# Fitting a minibinder to a hemerythrin-like protein

A surface that mixes greasy and charged groups poses a chemical problem: a binder must cover the hydrocarbon without stranding polar atoms away from water. The target here, a hemerythrin-like domain-containing protein from Methylococcales, presented such a surface across its helices and an adjoining loop.

Target sequence: MLATEHLMKEHQLILKYVALLESYVELSTKNREPSLLFEKAPVFLQFIHEFADEFHHAKEETILFRYLEQPGVLTHCNPIPQMLNEHGKARELVLNMENALLSNDIDKLAINGVEYARLLKEHIYKEDNILYPMGERGLSDIAKSSLLKEYAETDERLDSQSIWCQYEALAADLESQLN

Starting 94-residue minibinder: SLEDIFSKSSSSSEERSKRYIALAKRASNSSLSDKDRHLFFLDFMEDFYDFLVEQGNENPAEELKKVLKDLLEIFPENKEEIEKIFNAFISFLQ

Predicted complex (target, then binder):
Amino acid sequence: MLATEHLMKEHQLILKYVALLESYVELSTKNREPSLLFEKAPVFLQFIHEFADEFHHAKEETILFRYLEQPGVLTHCNPIPQMLNEHGKARELVLNMENALLSNDIDKLAINGVEYARLLKEHIYKEDNILYPMGERGLSDIAKSSLLKEYAETDERLDSQSIWCQYEALAADLESQLN
Amino acid sequence: SLEDIFSKSSSSSEERSKRYIALAKRASNSSLSDKDRHLFFLDFMEDFYDFLVEQGNENPAEELKKVLKDLLEIFPENKEEIEKIFNAFISFLQ
């Protein structure tokens, strides 16, 4: 399995969490129950920091993008500066969500949460359907094997099995509370 | 030499676009999987964009948008898929 295929599996969990975030925002505004979104916002922020940013985007930024930037790999256009910019925009939205939580500002929390979800969905689509296929075509077999090895070594250091187990369980818990 | 004659032969943006559209029509008549069709659109966009840049086109993204309109007529059942991937690709050109 390619390193990009592993990263796309990580995208599926991120997409699940942003869909849940949207559902909690909708429930809070539709039913006028802002306490539920405030109660669960720390769980969403924990996921975003630990899984989406420190686990997933860090591997993209420190491993994948370094391989993709090698000469001859991305020959038609270079999406990486835009992807890095969007990682930065996502981090800004997270800071806005955190500040909203601290100031008990439900409207700011909801607006930035929905904007985060929209950004991530568009971002992941571009990675899965444009950037990653371009990289898979442009990387040599040797480079793909080296990339996969470095990805696997990093996952082992980060205790990937534990991180996956934790956040899959939290997602199931969040889903159960929507009903 | 014949090689020099053919290598100096150039096609206009309009002629190249017609060739790509003809290839798309032949592809639309094929039994492509969803994945293979998606890769066809990506390859199509990359090749046509590279050609436009090589020819010194003033606005390659605008020419891609014109070709998009033609592709939507060729693949009427895939309009949402085609618009999404083309718009995503074009966003990387800015």

All structures and outcomes were computed by comparing modelled interfaces, and none was measured. Each round mutated the baseline, the best design so far.

Initially, the binder's second helix faced the target's loop residue His76 and its helical residues Asn129, Ile130, Pro133 and Arg137. The binder's fourth helix lay against target Tyr125, Lys126 and Ile130, reaching across to Cys77, Pro79, Gln82 and Met83.

## Round 1: aspartate in place of Leu42, phenylalanine in place of Lys84

These mutations left a much weaker predicted binder. Leu42 had rested on target Ile130 and Pro133, and Lys84 on target Tyr125, but the variant could not be placed reliably. Burying a charge at position 42 was plausibly costly, though either mutation could have been responsible.

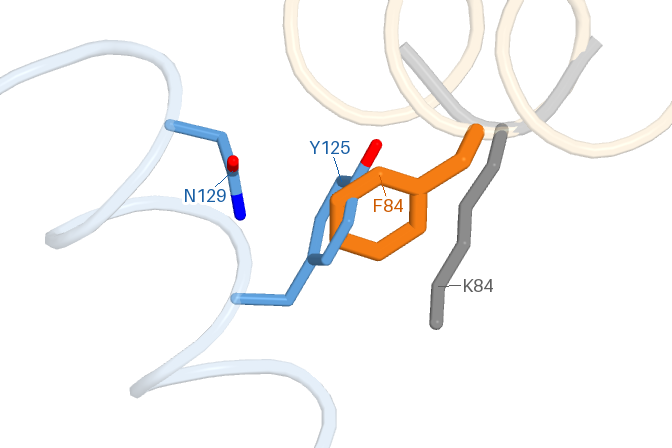
Phenylalanine (orange) in place of Lys84 (gray), laid onto the earlier pose, with target Tyr125 and Asn129 (blue). Each close-up shows one of several predicted models, with close polar atoms joined by dashes; the text goes by what most predictions agree on, which may be fewer bonds.

## Round 2: methionine in place of Asp50

Predicted engagement of the target by this variant waned. Methionine still touched target His76 but lacked aspartate's hydrogen bond to it, and binder Ile85 and Phe89 lost contact with target Ile130. The loop may have preferred a polar partner.

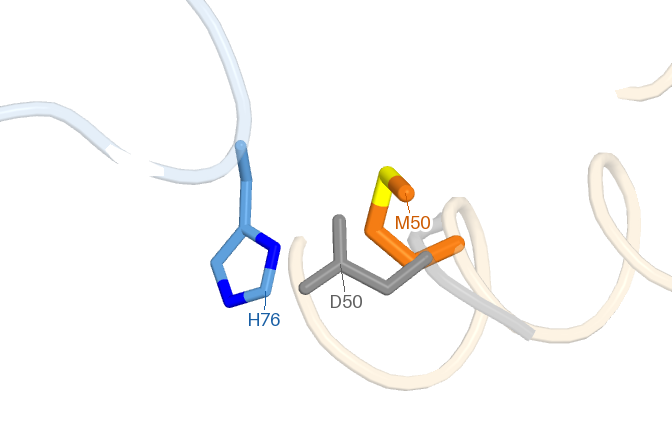
Methionine in place of Asp50, with target His76.

## Round 3: isoleucine in place of Asp50, histidine in place of Phe92

With both applied, contact with the target was expected to weaken sharply. No dependable binding arrangement emerged. Isoleucine could not supply Asp50's hydrogen bond, while histidine put a polar ring where Phe92 had covered target Pro79, Gln82, Met83, Lys126 and Ile130. Their effects could not be separated.

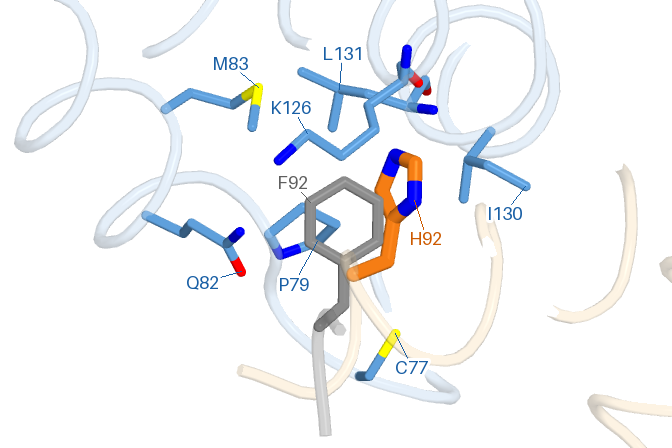
Histidine in place of Phe92, laid onto the earlier pose, with target Pro79, Met83, Ile130 and neighbours.

## Round 4: tryptophan in place of Lys84

Tryptophan left the binder far weaker in the model, with its position on the target uncertain. Lysine had lain against target Tyr125, and a bulky, uncharged ring was probably a poor substitute for that flexible, positive chain.

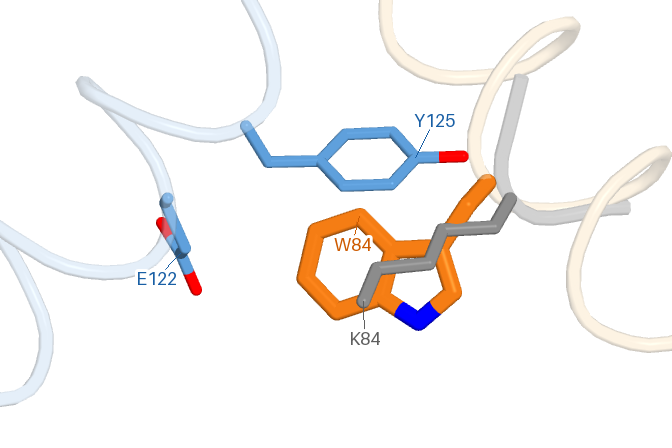
Tryptophan in place of Lys84, with target Glu122 and Tyr125.

## Round 5: glutamate in place of Phe89, leucine in place of Phe92

Computed engagement by this variant declined. Leucine kept most of Phe92's partners but missed target Met83, and glutamate inherited Phe89's contact with target Ile130. A charge beside that hydrocarbon was a plausible liability, although neither mutation was tested alone.

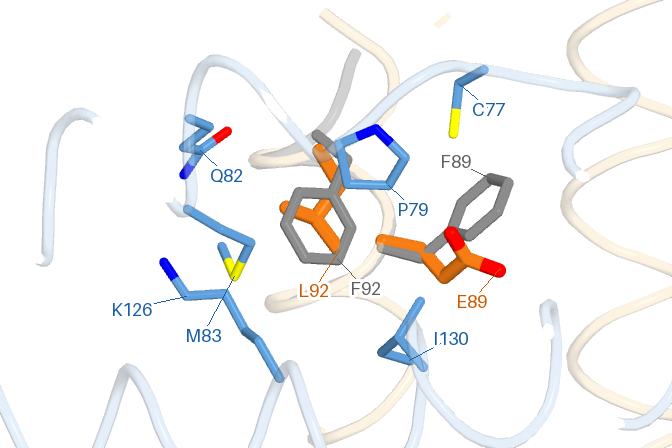
Glutamate and leucine in place of Phe89 and Phe92, with target Met83, Ile130 and neighbours.

## Round 6: valine in place of Phe92

With valine, binding was predicted to strengthen, and the variant became the baseline. Valine kept only target Pro79 and Lys126 from the ring's partners. Elsewhere, binder Glu46 and Phe89 reached target Met134, and binder His38 gained a hydrogen bond to target Asn129's backbone. The smaller side chain may have let the helices settle differently.

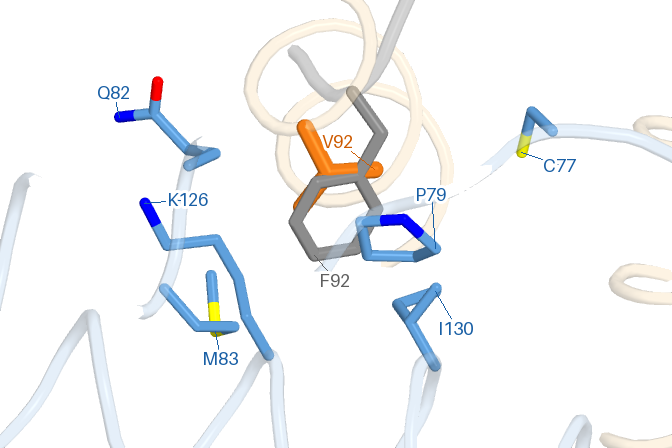
Valine in place of Phe92, with target Pro79, Lys126 and neighbours.

## Round 7: tyrosine in place of Asp47

Tyrosine left an about equally good predicted binder and was not retained. Asp47, on the second helix, had lacked a consistent partner. The new ring touched target His76, showing that an added contact need not bring a benefit.

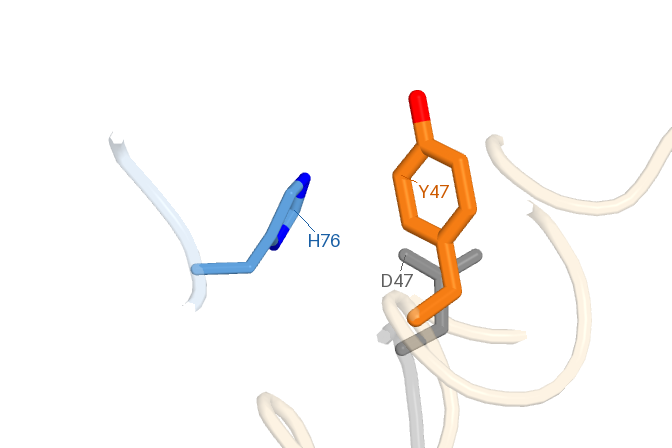
Tyrosine in place of Asp47, with target His76.

## Round 8: arginine in place of Lys84, leucine in place of Ile85

Modelled engagement persisted essentially unchanged, so the baseline stood. Arginine stayed against target Tyr125 and added a salt bridge to target Glu122. Leucine touched target Ile130, as isoleucine had, and added a backbone hydrogen bond with Tyr125. Both mutations preserved the original chemical character, perhaps explaining the tolerance.

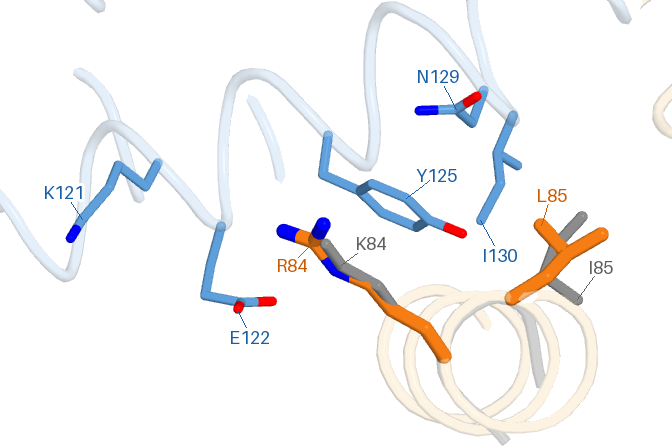
Arginine and leucine in place of Lys84 and Ile85, with target Glu122, Tyr125, Ile130 and neighbours.

## Round 9: asparagine in place of Glu46

With asparagine, the interface was expected to strengthen, and this became the baseline. Glu46 had touched target His76 and Met134 and formed a salt bridge with target Arg137. The shorter, neutral amide instead hydrogen-bonded to target Thr75. Binder Asp47 took up a salt bridge with Arg137, and binder Asp43 lay against it. The mutation apparently secured the loop while neighbouring acids satisfied the arginine.

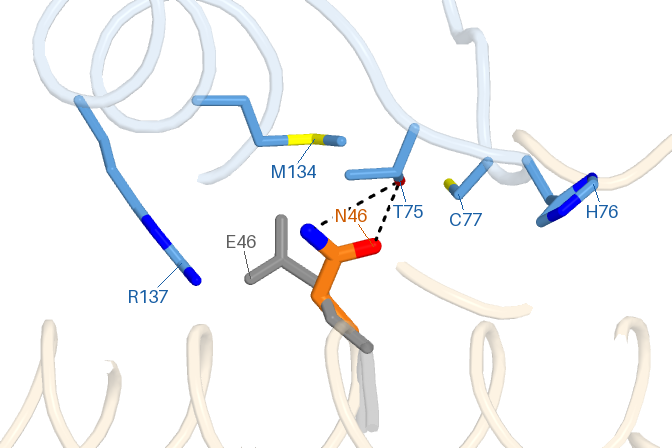
Asparagine in place of Glu46, with target Thr75, His76, Arg137 and neighbours.

## Round 10: asparagine in place of Tyr49, glutamate in place of Ile85

This pair left a much poorer predicted binder. Tyr49 had covered target His76 and Cys77, whereas asparagine only grazed His76, and binder Asn46 lost target Thr75. Glutamate, like Ile85, merely brushed target Tyr125 and Ile130. Lost ring coverage or a charge near hydrocarbon could each have contributed.

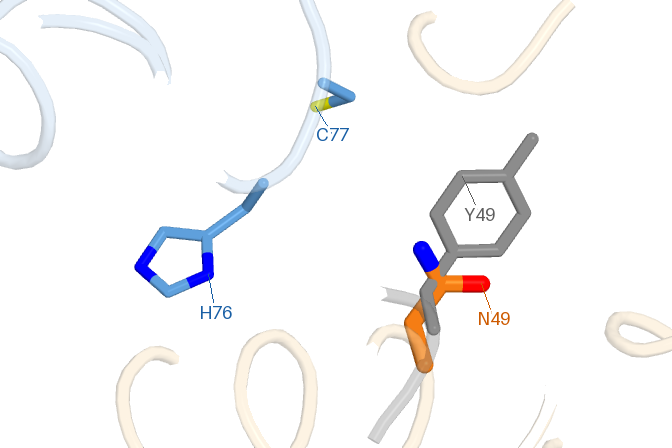
Asparagine in place of Tyr49, with target His76 and Cys77.

## Round 11: leucine in place of Val53

Predicted engagement by the leucine variant fell steeply. Both residues touched target His76, but neighbouring binder Tyr49 lost its contacts with target His76 and Cys77. The longer side chain may have crowded the tyrosine off the loop.

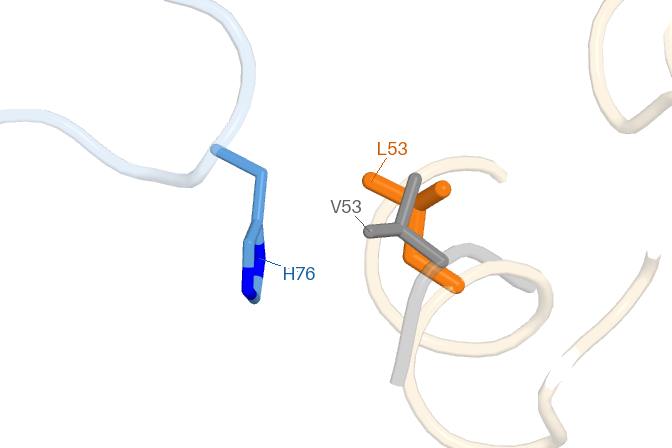
Leucine in place of Val53, with target His76.

## Round 12: serine in place of Ala88

With serine, binding was expected to stay about the same, and the baseline was kept. Serine preserved alanine's contacts with target Tyr125 and Ile130, suggesting room for a small hydroxyl on this part of the fourth helix.

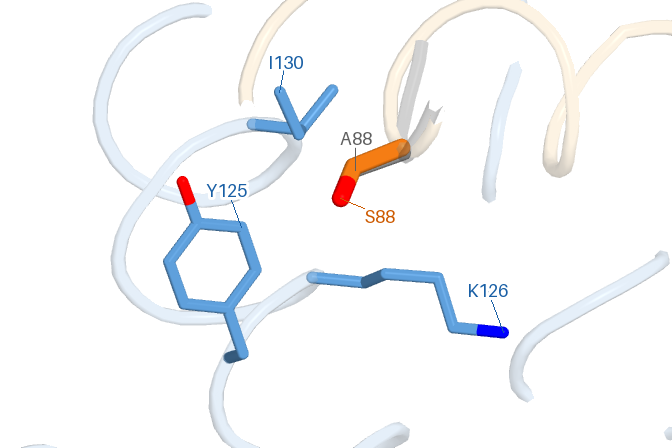
Serine in place of Ala88, with target Tyr125, Lys126 and Ile130.

## Round 13: leucine in place of Ile85, phenylalanine in place of Val92

These mutations left a stronger predicted binder, which became the baseline. Where Ile85 had scarcely reached the target, leucine touched target Ile130 and made a backbone hydrogen bond with target Tyr125. The restored ring extended valine's footprint to target Cys77, Gln82, Met83 and Ile130. Neither mutation could be credited alone, but the contrast with round 6 suggested that position 92's preference depended on other binder residues.

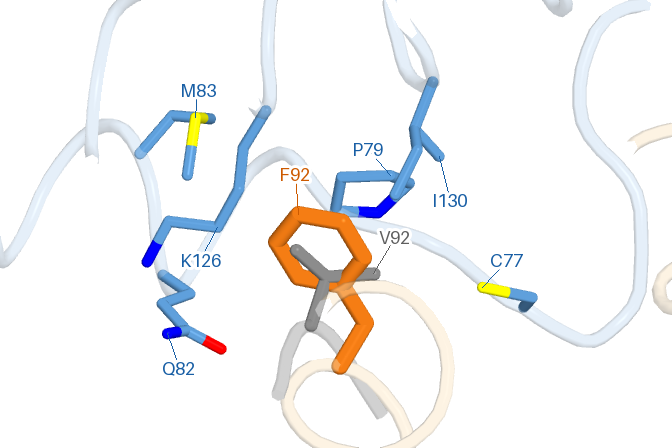
Phenylalanine in place of Val92, with target Cys77, Pro79, Met83, Ile130 and neighbours.

## Round 14: arginine in place of Lys84

Computed engagement held roughly steady, and lysine stayed. Arginine again kept target Tyr125 and added a salt bridge to target Glu122. Competition from water may have offset that pairing's value.

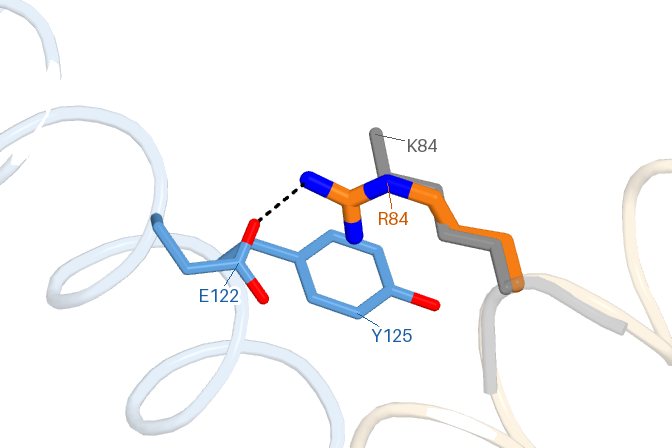
Arginine in place of Lys84, with target Glu122 and Tyr125.

## Round 15: glutamate in place of Asn46

With glutamate restored, binding was predicted to weaken greatly. The side chain abandoned target Thr75 for target His76 and Arg137. Binder Asp47 lost its salt bridge, and binder Leu39 lost target Pro133. As round 9 had suggested, an acid here seemed to compete with its neighbours for the arginine.

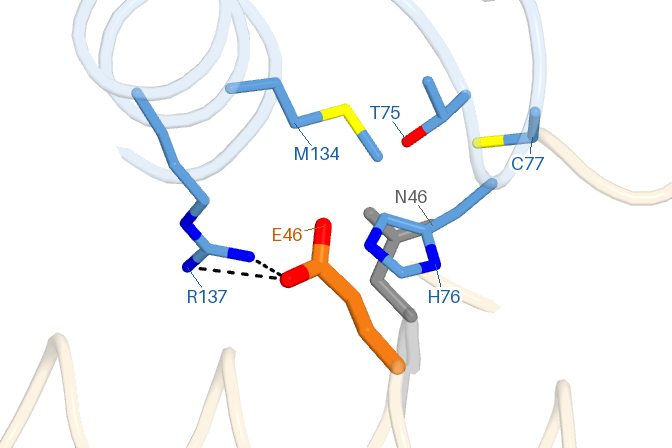
Glutamate in place of Asn46, with target Thr75, His76, Arg137 and neighbours.

## Round 16: asparagine in place of Leu39

Asparagine left the binder far weaker in the model. Leu39 had rested on target Pro133, but the amide found no lasting partner. Binder Leu42 also lost target Ile130, and binder Asn46 its hydrogen bond to target Thr75. The leucine's hydrophobic contact probably helped seat the whole second helix.

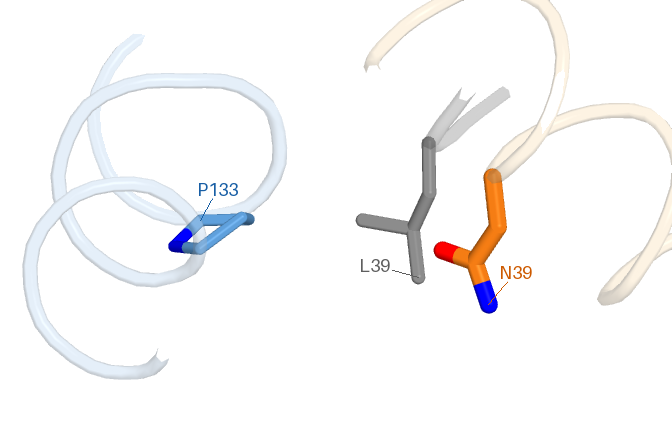
Asparagine in place of Leu39, with target Pro133.

## Round 17: tyrosine in place of Asp47

Predicted engagement by the tyrosine variant waned. Tyrosine gave up the salt bridge to target Arg137 without finding a stable replacement, and binder Leu39 lost target Pro133. The same mutation had been neutral in round 7, probably because Asp47 had not yet acquired that role.

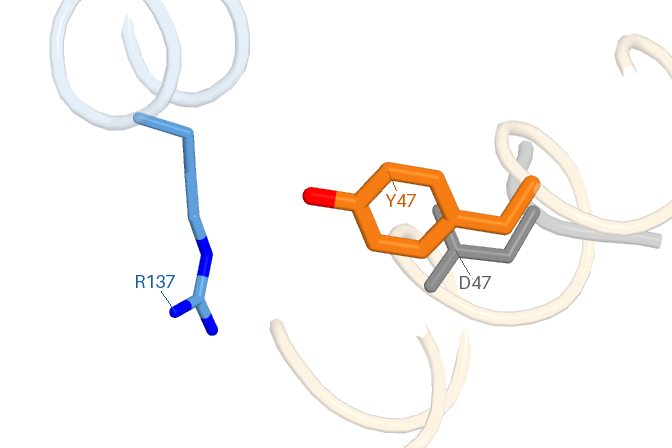
Tyrosine in place of Asp47, with target Arg137.

## What this target wanted

The best design came from round 13 and carried asparagine in place of Glu46 and leucine in place of Ile85. Its interface was modelled confidently, and its predicted binding far exceeded that of the start.

Final sequence: SLEDIFSKSSSSSEERSKRYIALAKRASNSSLSDKDRHLFFLDFMNDFYDFLVEQGNENPAEELKKVLKDLLEIFPENKEEIEKLFNAFISFLQ

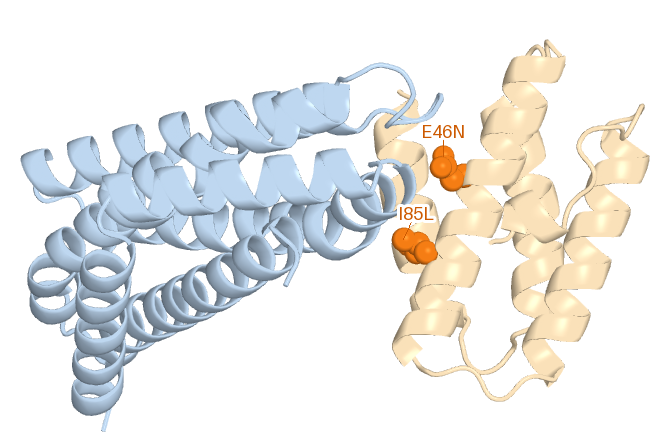
The final complex, with the target pale blue, the binder pale orange and side chains differing from the start as orange spheres.

The predictions favored hydrophobic binder side chains over the target's nonpolar patches: Leu39 and Leu42 on Pro133, Leu85 on Ile130, and Phe92 across Pro79, Met83 and Ile130, although valine had served better in the starting background. Along the target's loop, they favored a neutral Asn46 bonded to Thr75, with a polar Asp50, an aromatic Tyr49 and a compact Val53 around His76. Binder Asp43 and Asp47 paired with target Arg137. Beside target Tyr125, binder position 84 accepted lysine or arginine, and position 88 alanine or serine.

The predictions disfavored an acid at binder position 46, extra bulk at 53, aromatic rings at 84, and removal of Asp47 once it held the arginine. Every variant that put a charge or amide in place of a hydrophobic contact was also predicted to bind more weakly, though only position 39 was tested alone.